A loop histidine, lying beside an exposed β-strand, marked the site on the CAP domain-containing protein where a 63-residue minibinder was modelled.

Target sequence: MVCPVIPQRRFRVLAAMLAIMPGCLAQTNLAPRAAVPRDTAMPESPGDTLTGLIEAHNRERARRGLPALSVDPRLEAAASRHAADMASRRKMSHRGSDRSSPFQRMQAEGYQYRRAAENVAAGAFTLETLMNSWMNSPGHRRNILGPYTQAGASFATGEGGTSYWCVTFGEPVRP

Starting binder sequence: MKIKLPKGTKIKERSSSMWLEGGKNKVRTIFVLVDANGKETYLEYEYDYDPDDDYDDFDFEYD

All structures and binding effects were computed, and none was measured. In the starting model, the binder's second strand formed backbone hydrogen bonds with target E118, V120 and A122, while binder S16, S17 and M18 met the histidine, target H94. Each variant was built on and compared with the baseline, the best design up to that point.

Y55→F was predicted to be about equivalent to the starting baseline and was not kept. The binder's loop tyrosine had only grazed target F11, and phenylalanine found no lasting partner, suggesting that the hydroxyl contributed little.

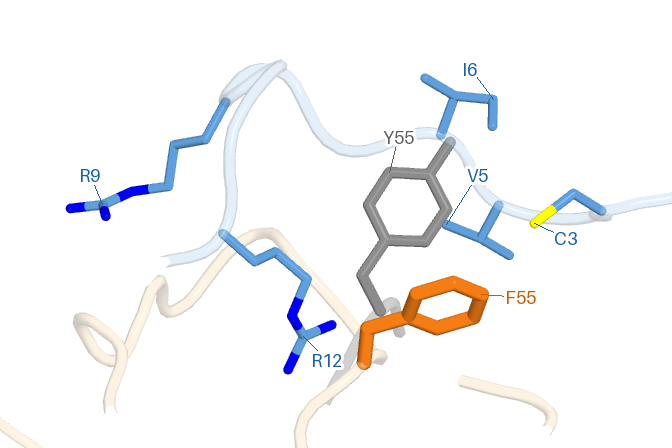
Y55→F is shown with target C3, V5, I6, R9 and R12, with the old side chain gray, the new one orange and target residues blue. Here and below, any dashes link polar atoms that lie close in one sampled model; the text counts only contacts that most of the models share.

With T29→H, predicted affinity diminished, and the baseline stood. This third-strand position went from brushing target M92 to resting against it. The added contact did not explain the loss, though giving up threonine, a good strand former, may have carried a cost.

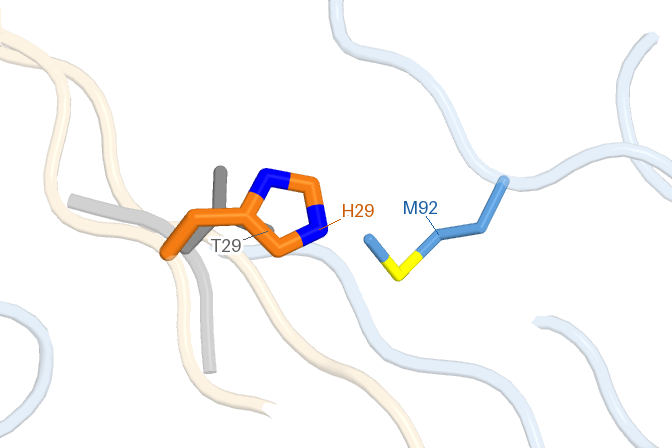
T29→H is shown with target M92.

D48→E yielded a tighter predicted binder and became the baseline. The fourth-strand aspartate had made no stable contact, whereas glutamate formed a salt bridge with target R12, probably because its extra methylene brought the charge within reach. Elsewhere, binder W19 gained contact with target A117, and the loop's backbone hydrogen bonds rearranged around target R95 and R99.

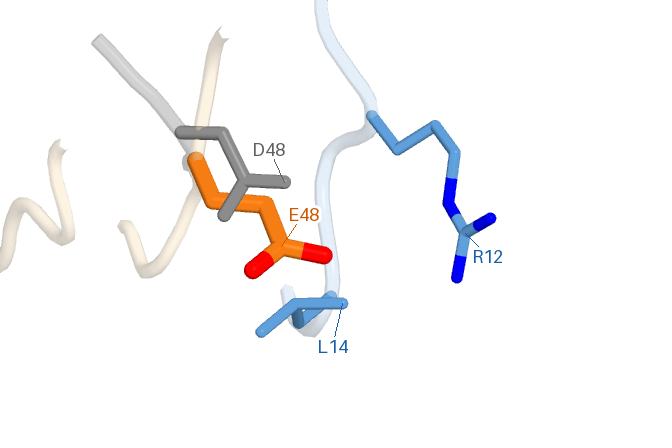
D48→E is shown with target R12 and L14, with the old binder laid onto the new pose.

Against this baseline, K4→Y/D57→E was computed to be worse and was dropped. Binder position 4, in the first strand, had no stable target contact in either form. In the fifth strand, E57 kept the salt bridge to target K91 but lost aspartate's packing against that lysine and its hydrogen bond to target S93. The shorter acid may have fitted better, although neither replacement was tested alone.

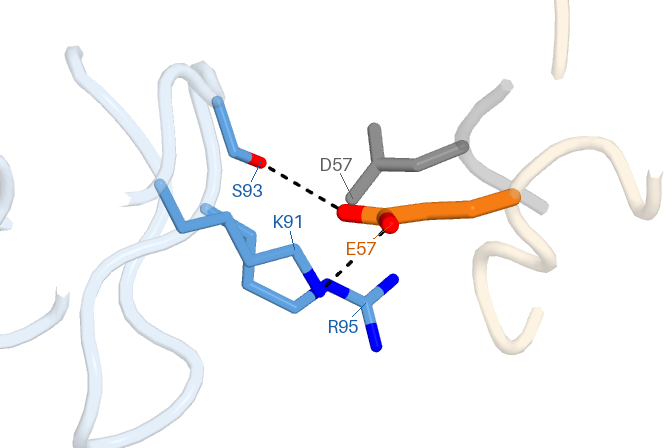
D57→E is shown with target K91, S93 and R95.

Predicted affinity fell sharply with E13→Q/E61→L, which was discarded. Binder Q13 lay against target F125 as the glutamate had, and fifth-strand position 61 remained unengaged. The pose shifted, however, and binder D57 lost its salt bridge to target K91. Both replacements removed a negative charge, but their own contacts did not account for the decline.

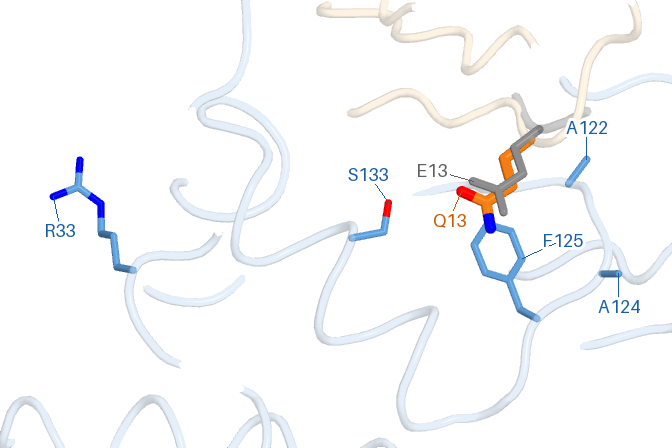
E13→Q is shown with target R33, A122, A124, F125 and S133.

S15→I gave a much looser binder in the model and was not retained. This second-strand serine had touched target A121, and isoleucine also reached target S133, W134 and H140. The binder moved, and its S17 lost both contact with target G139 and a hydrogen bond to the target H140 backbone. The branched side chain probably wedged the strand out of position.

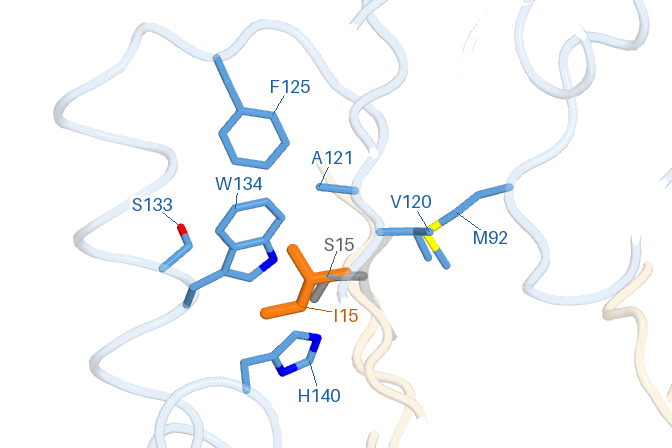
S15→I is shown with target A121, S133, W134 and H140.

S16→Y was predicted to be far worse than the baseline and was rejected. The binder serine had hydrogen-bonded to target H94, with backbone bonds to target V120 and H140. The variant could not be placed reliably on the target, suggesting that this closely fitted position had no room for an aromatic ring.

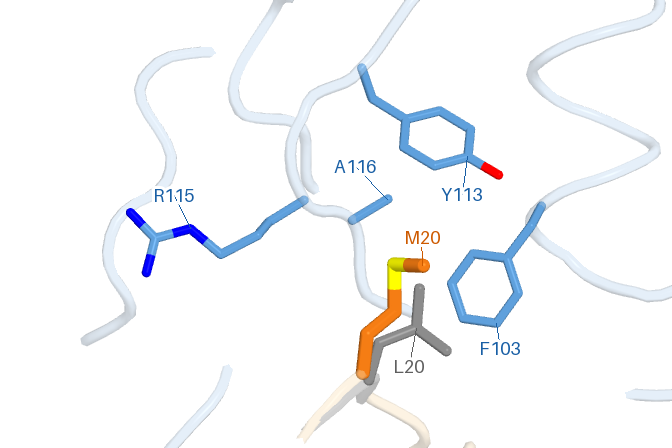
L20→M is shown with target F103, Y113, R115 and A116.

That replacement was preceded by L20→M, which retained about the baseline's predicted affinity and was not adopted. Both second-strand side chains lay against target F103 and Y113. Methionine also reached target R115, but the backbone hydrogen bond to target A116 disappeared, so gains and losses may have cancelled.

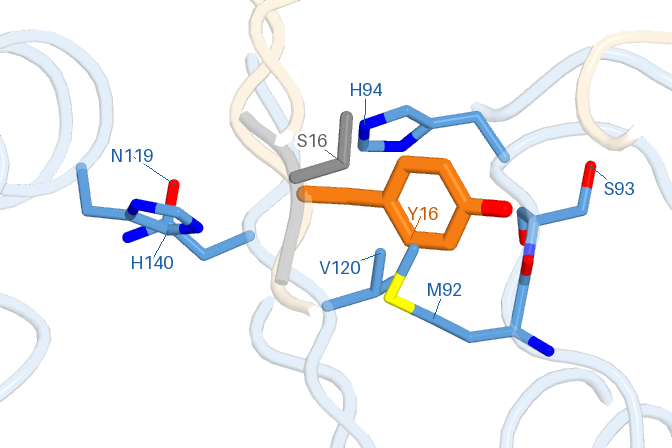
S16→Y is shown with target H94, V120 and H140, with the variant laid onto the earlier design's pose.

E21→L/E48→D produced a much looser predicted binder and was set aside. Leucine removed the salt bridge from the binder's second strand to target R142, while the shortened acid at position 48 switched from target R12 to R10 in a shifted pose. Either disrupted charge pair could have contributed, and the earlier variant at position 48 had already favored glutamate.

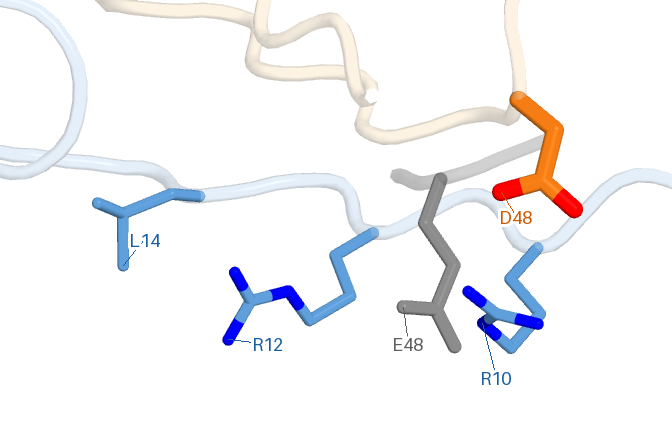
E48→D is shown with target R10, R12 and L14.

L20→M/Y55→L was computed to be better than the baseline, and both replacements were carried forward. Binder M20 spread across target F103, Y113, R115 and A116. In the loop, where Y55 had offered a backbone hydrogen bond to target R95, leucine nestled against target H94, R95 and S101. The pose shifted, and binder D59 gained a salt bridge to target K91. Because L20→M alone had been neutral, the gain probably depended on the nonpolar packing of L55, by itself or together with M20.

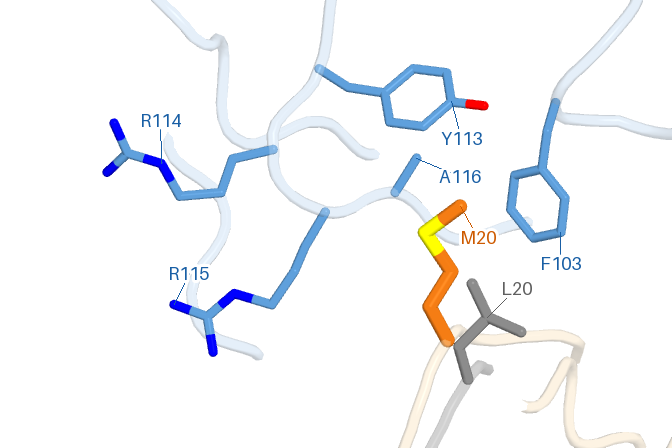
L20→M is shown with target F103, Y113, R114, R115 and A116.

Expected affinity dropped steeply with S16→H/E44→Y, leaving the baseline unchanged. Binder S16 had fitted against target M92 and H94, and fourth-strand E44 against target L14, but the variant had no dependable modelled pose. The resemblance to S16→Y pointed to crowding at position 16, without excluding an effect of Y44.

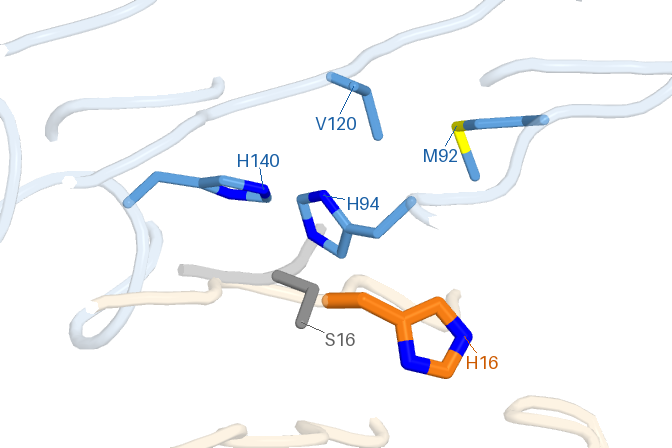
S16→H is shown with target M92, H94, V120 and H140.

S15→V/E40→W yielded a looser modelled binder and was not kept. Valine added contacts with target W134 and H140, and fourth-strand position 40 exchanged glancing contact with target M17 and L18 for packing against target A34. As the pose shifted, binder L55 lost its packing against target H94, R95 and S101. Branching at position 15 again seemed unfavorable, although the tryptophan may have shared responsibility.

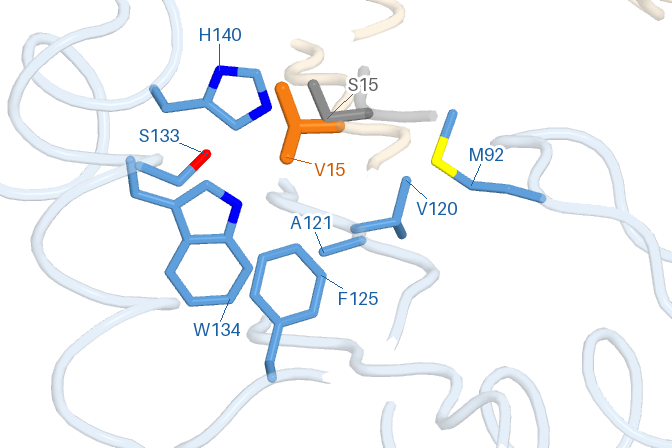
S15→V is shown with target A121, W134 and H140.

Relative to the baseline, N25→F/D53→Y was predicted to be worse and was dropped. Third-strand F25 met target F103 as asparagine had, and loop Y53 only skimmed target R95. The binder shifted, breaking the salt bridge from its D54 to target R99 and the contact from its L55 to target H94. The new rings apparently offered too little in return.

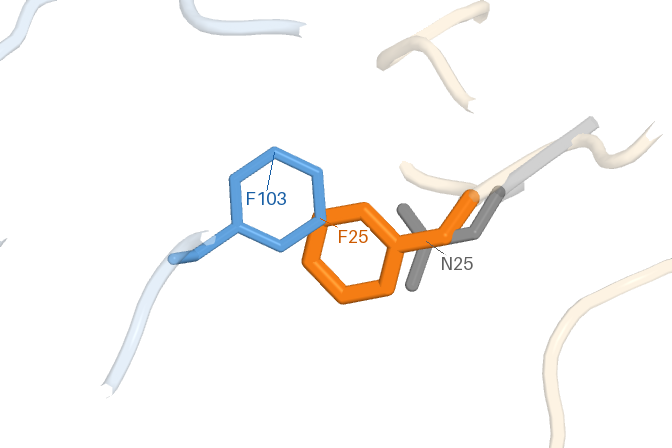
N25→F is shown with target F103.

Computed affinity diminished greatly with M18→Y/M20→L, which was discarded. Binder Y18 preserved the contacts with target H94, P102 and F103 and the backbone hydrogen bonds, but L20 reached only target F103. Further along the displaced strand, binder R14 and S16 lost contact with target M92. Flexible methionines may have suited this surface better, and since leucine had earlier been tolerated at position 20, the rigid tyrosine was a plausible but unproven cause.

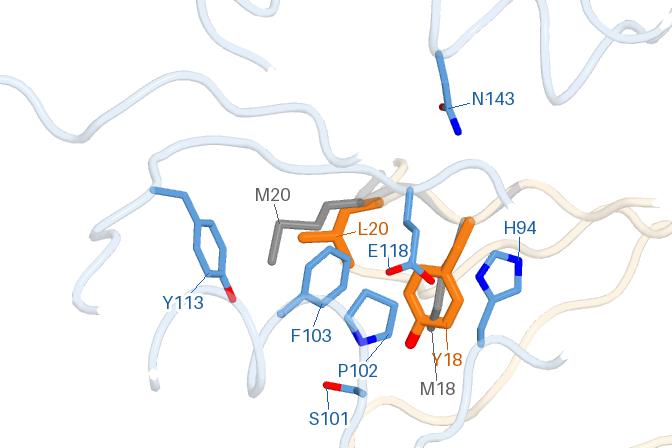
M18→Y/M20→L is shown with target H94, P102, F103 and Y113.

K39→R/L43→Y, both in the fourth strand, gave a looser predicted binder and was not adopted. Binder position 39 remained without a stable partner, while position 43 went from slight contact with target L14 to lying against target R9. The pose shifted, but the contacts offered no clear reason for the loss.

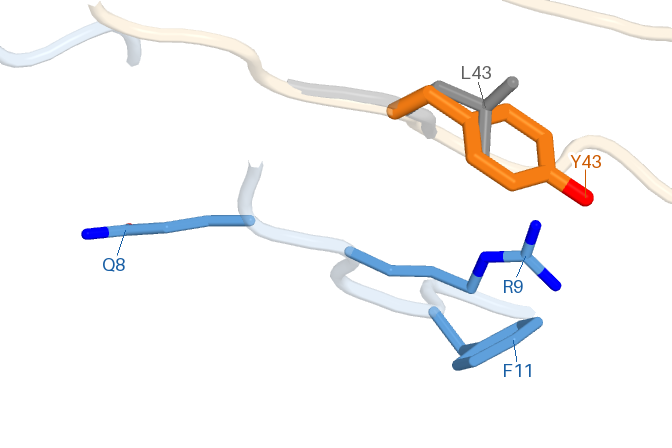
L43→Y is shown with target Q8, R9 and F11, with the old binder laid onto the new pose.

R14→Q/D56→E was predicted to be better than the baseline and replaced it. Second-strand Q14 kept arginine's contact with target M92 and its backbone bond to target A122. Loop residue 56 left target P7 and a salt bridge with target R9 to rest against target F11, and in the shifted pose binder F58 gained a backbone hydrogen bond to target K91. Removing a positive charge may have suited this arginine-rich site, but neither replacement was isolated.

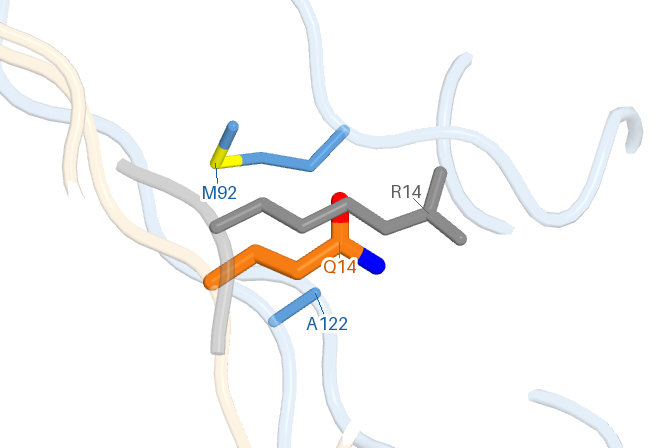
R14→Q is shown with target M92 and A122.

The best design overall carried R14→Q/L20→M/D48→E/Y55→L/D56→E. It was predicted to bind far better than the starting design, and its interface was modelled with confidence.

Final binder sequence: MKIKLPKGTKIKEQSSSMWMEGGKNKVRTIFVLVDANGKETYLEYEYEYDPDDDLEDFDFEYD

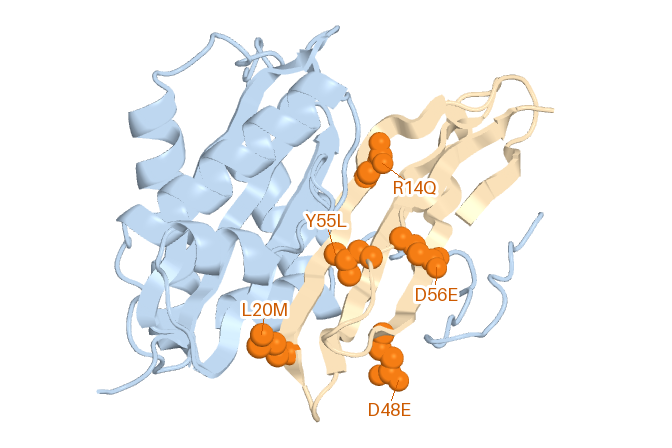
The final complex is shown with the target pale blue, the binder pale orange and the side chains that differ from the start as orange spheres.

Overall, the predictions favored a binder strand paired with target E118, V120 and A122, with small serines at binder positions 15 and 16 beside target A121 and H94, and flexible methionines at 18 and 20 over target F103. Around this core they favored leucine at binder position 55, against target H94, R95 and S101, and acids facing the target's basic residues: binder E48 to target R12, binder D54 to target R99, and binder D57 and D59 to target K91. Binder Q14 and E56 were favored as a pair. The predictions argued against branched side chains at position 15 and rings at 16 and, less certainly because the replacements were combined, against tyrosine at 18 or removing the binder's acids. Added bulk that gained local contacts while displacing established ones was generally disfavored.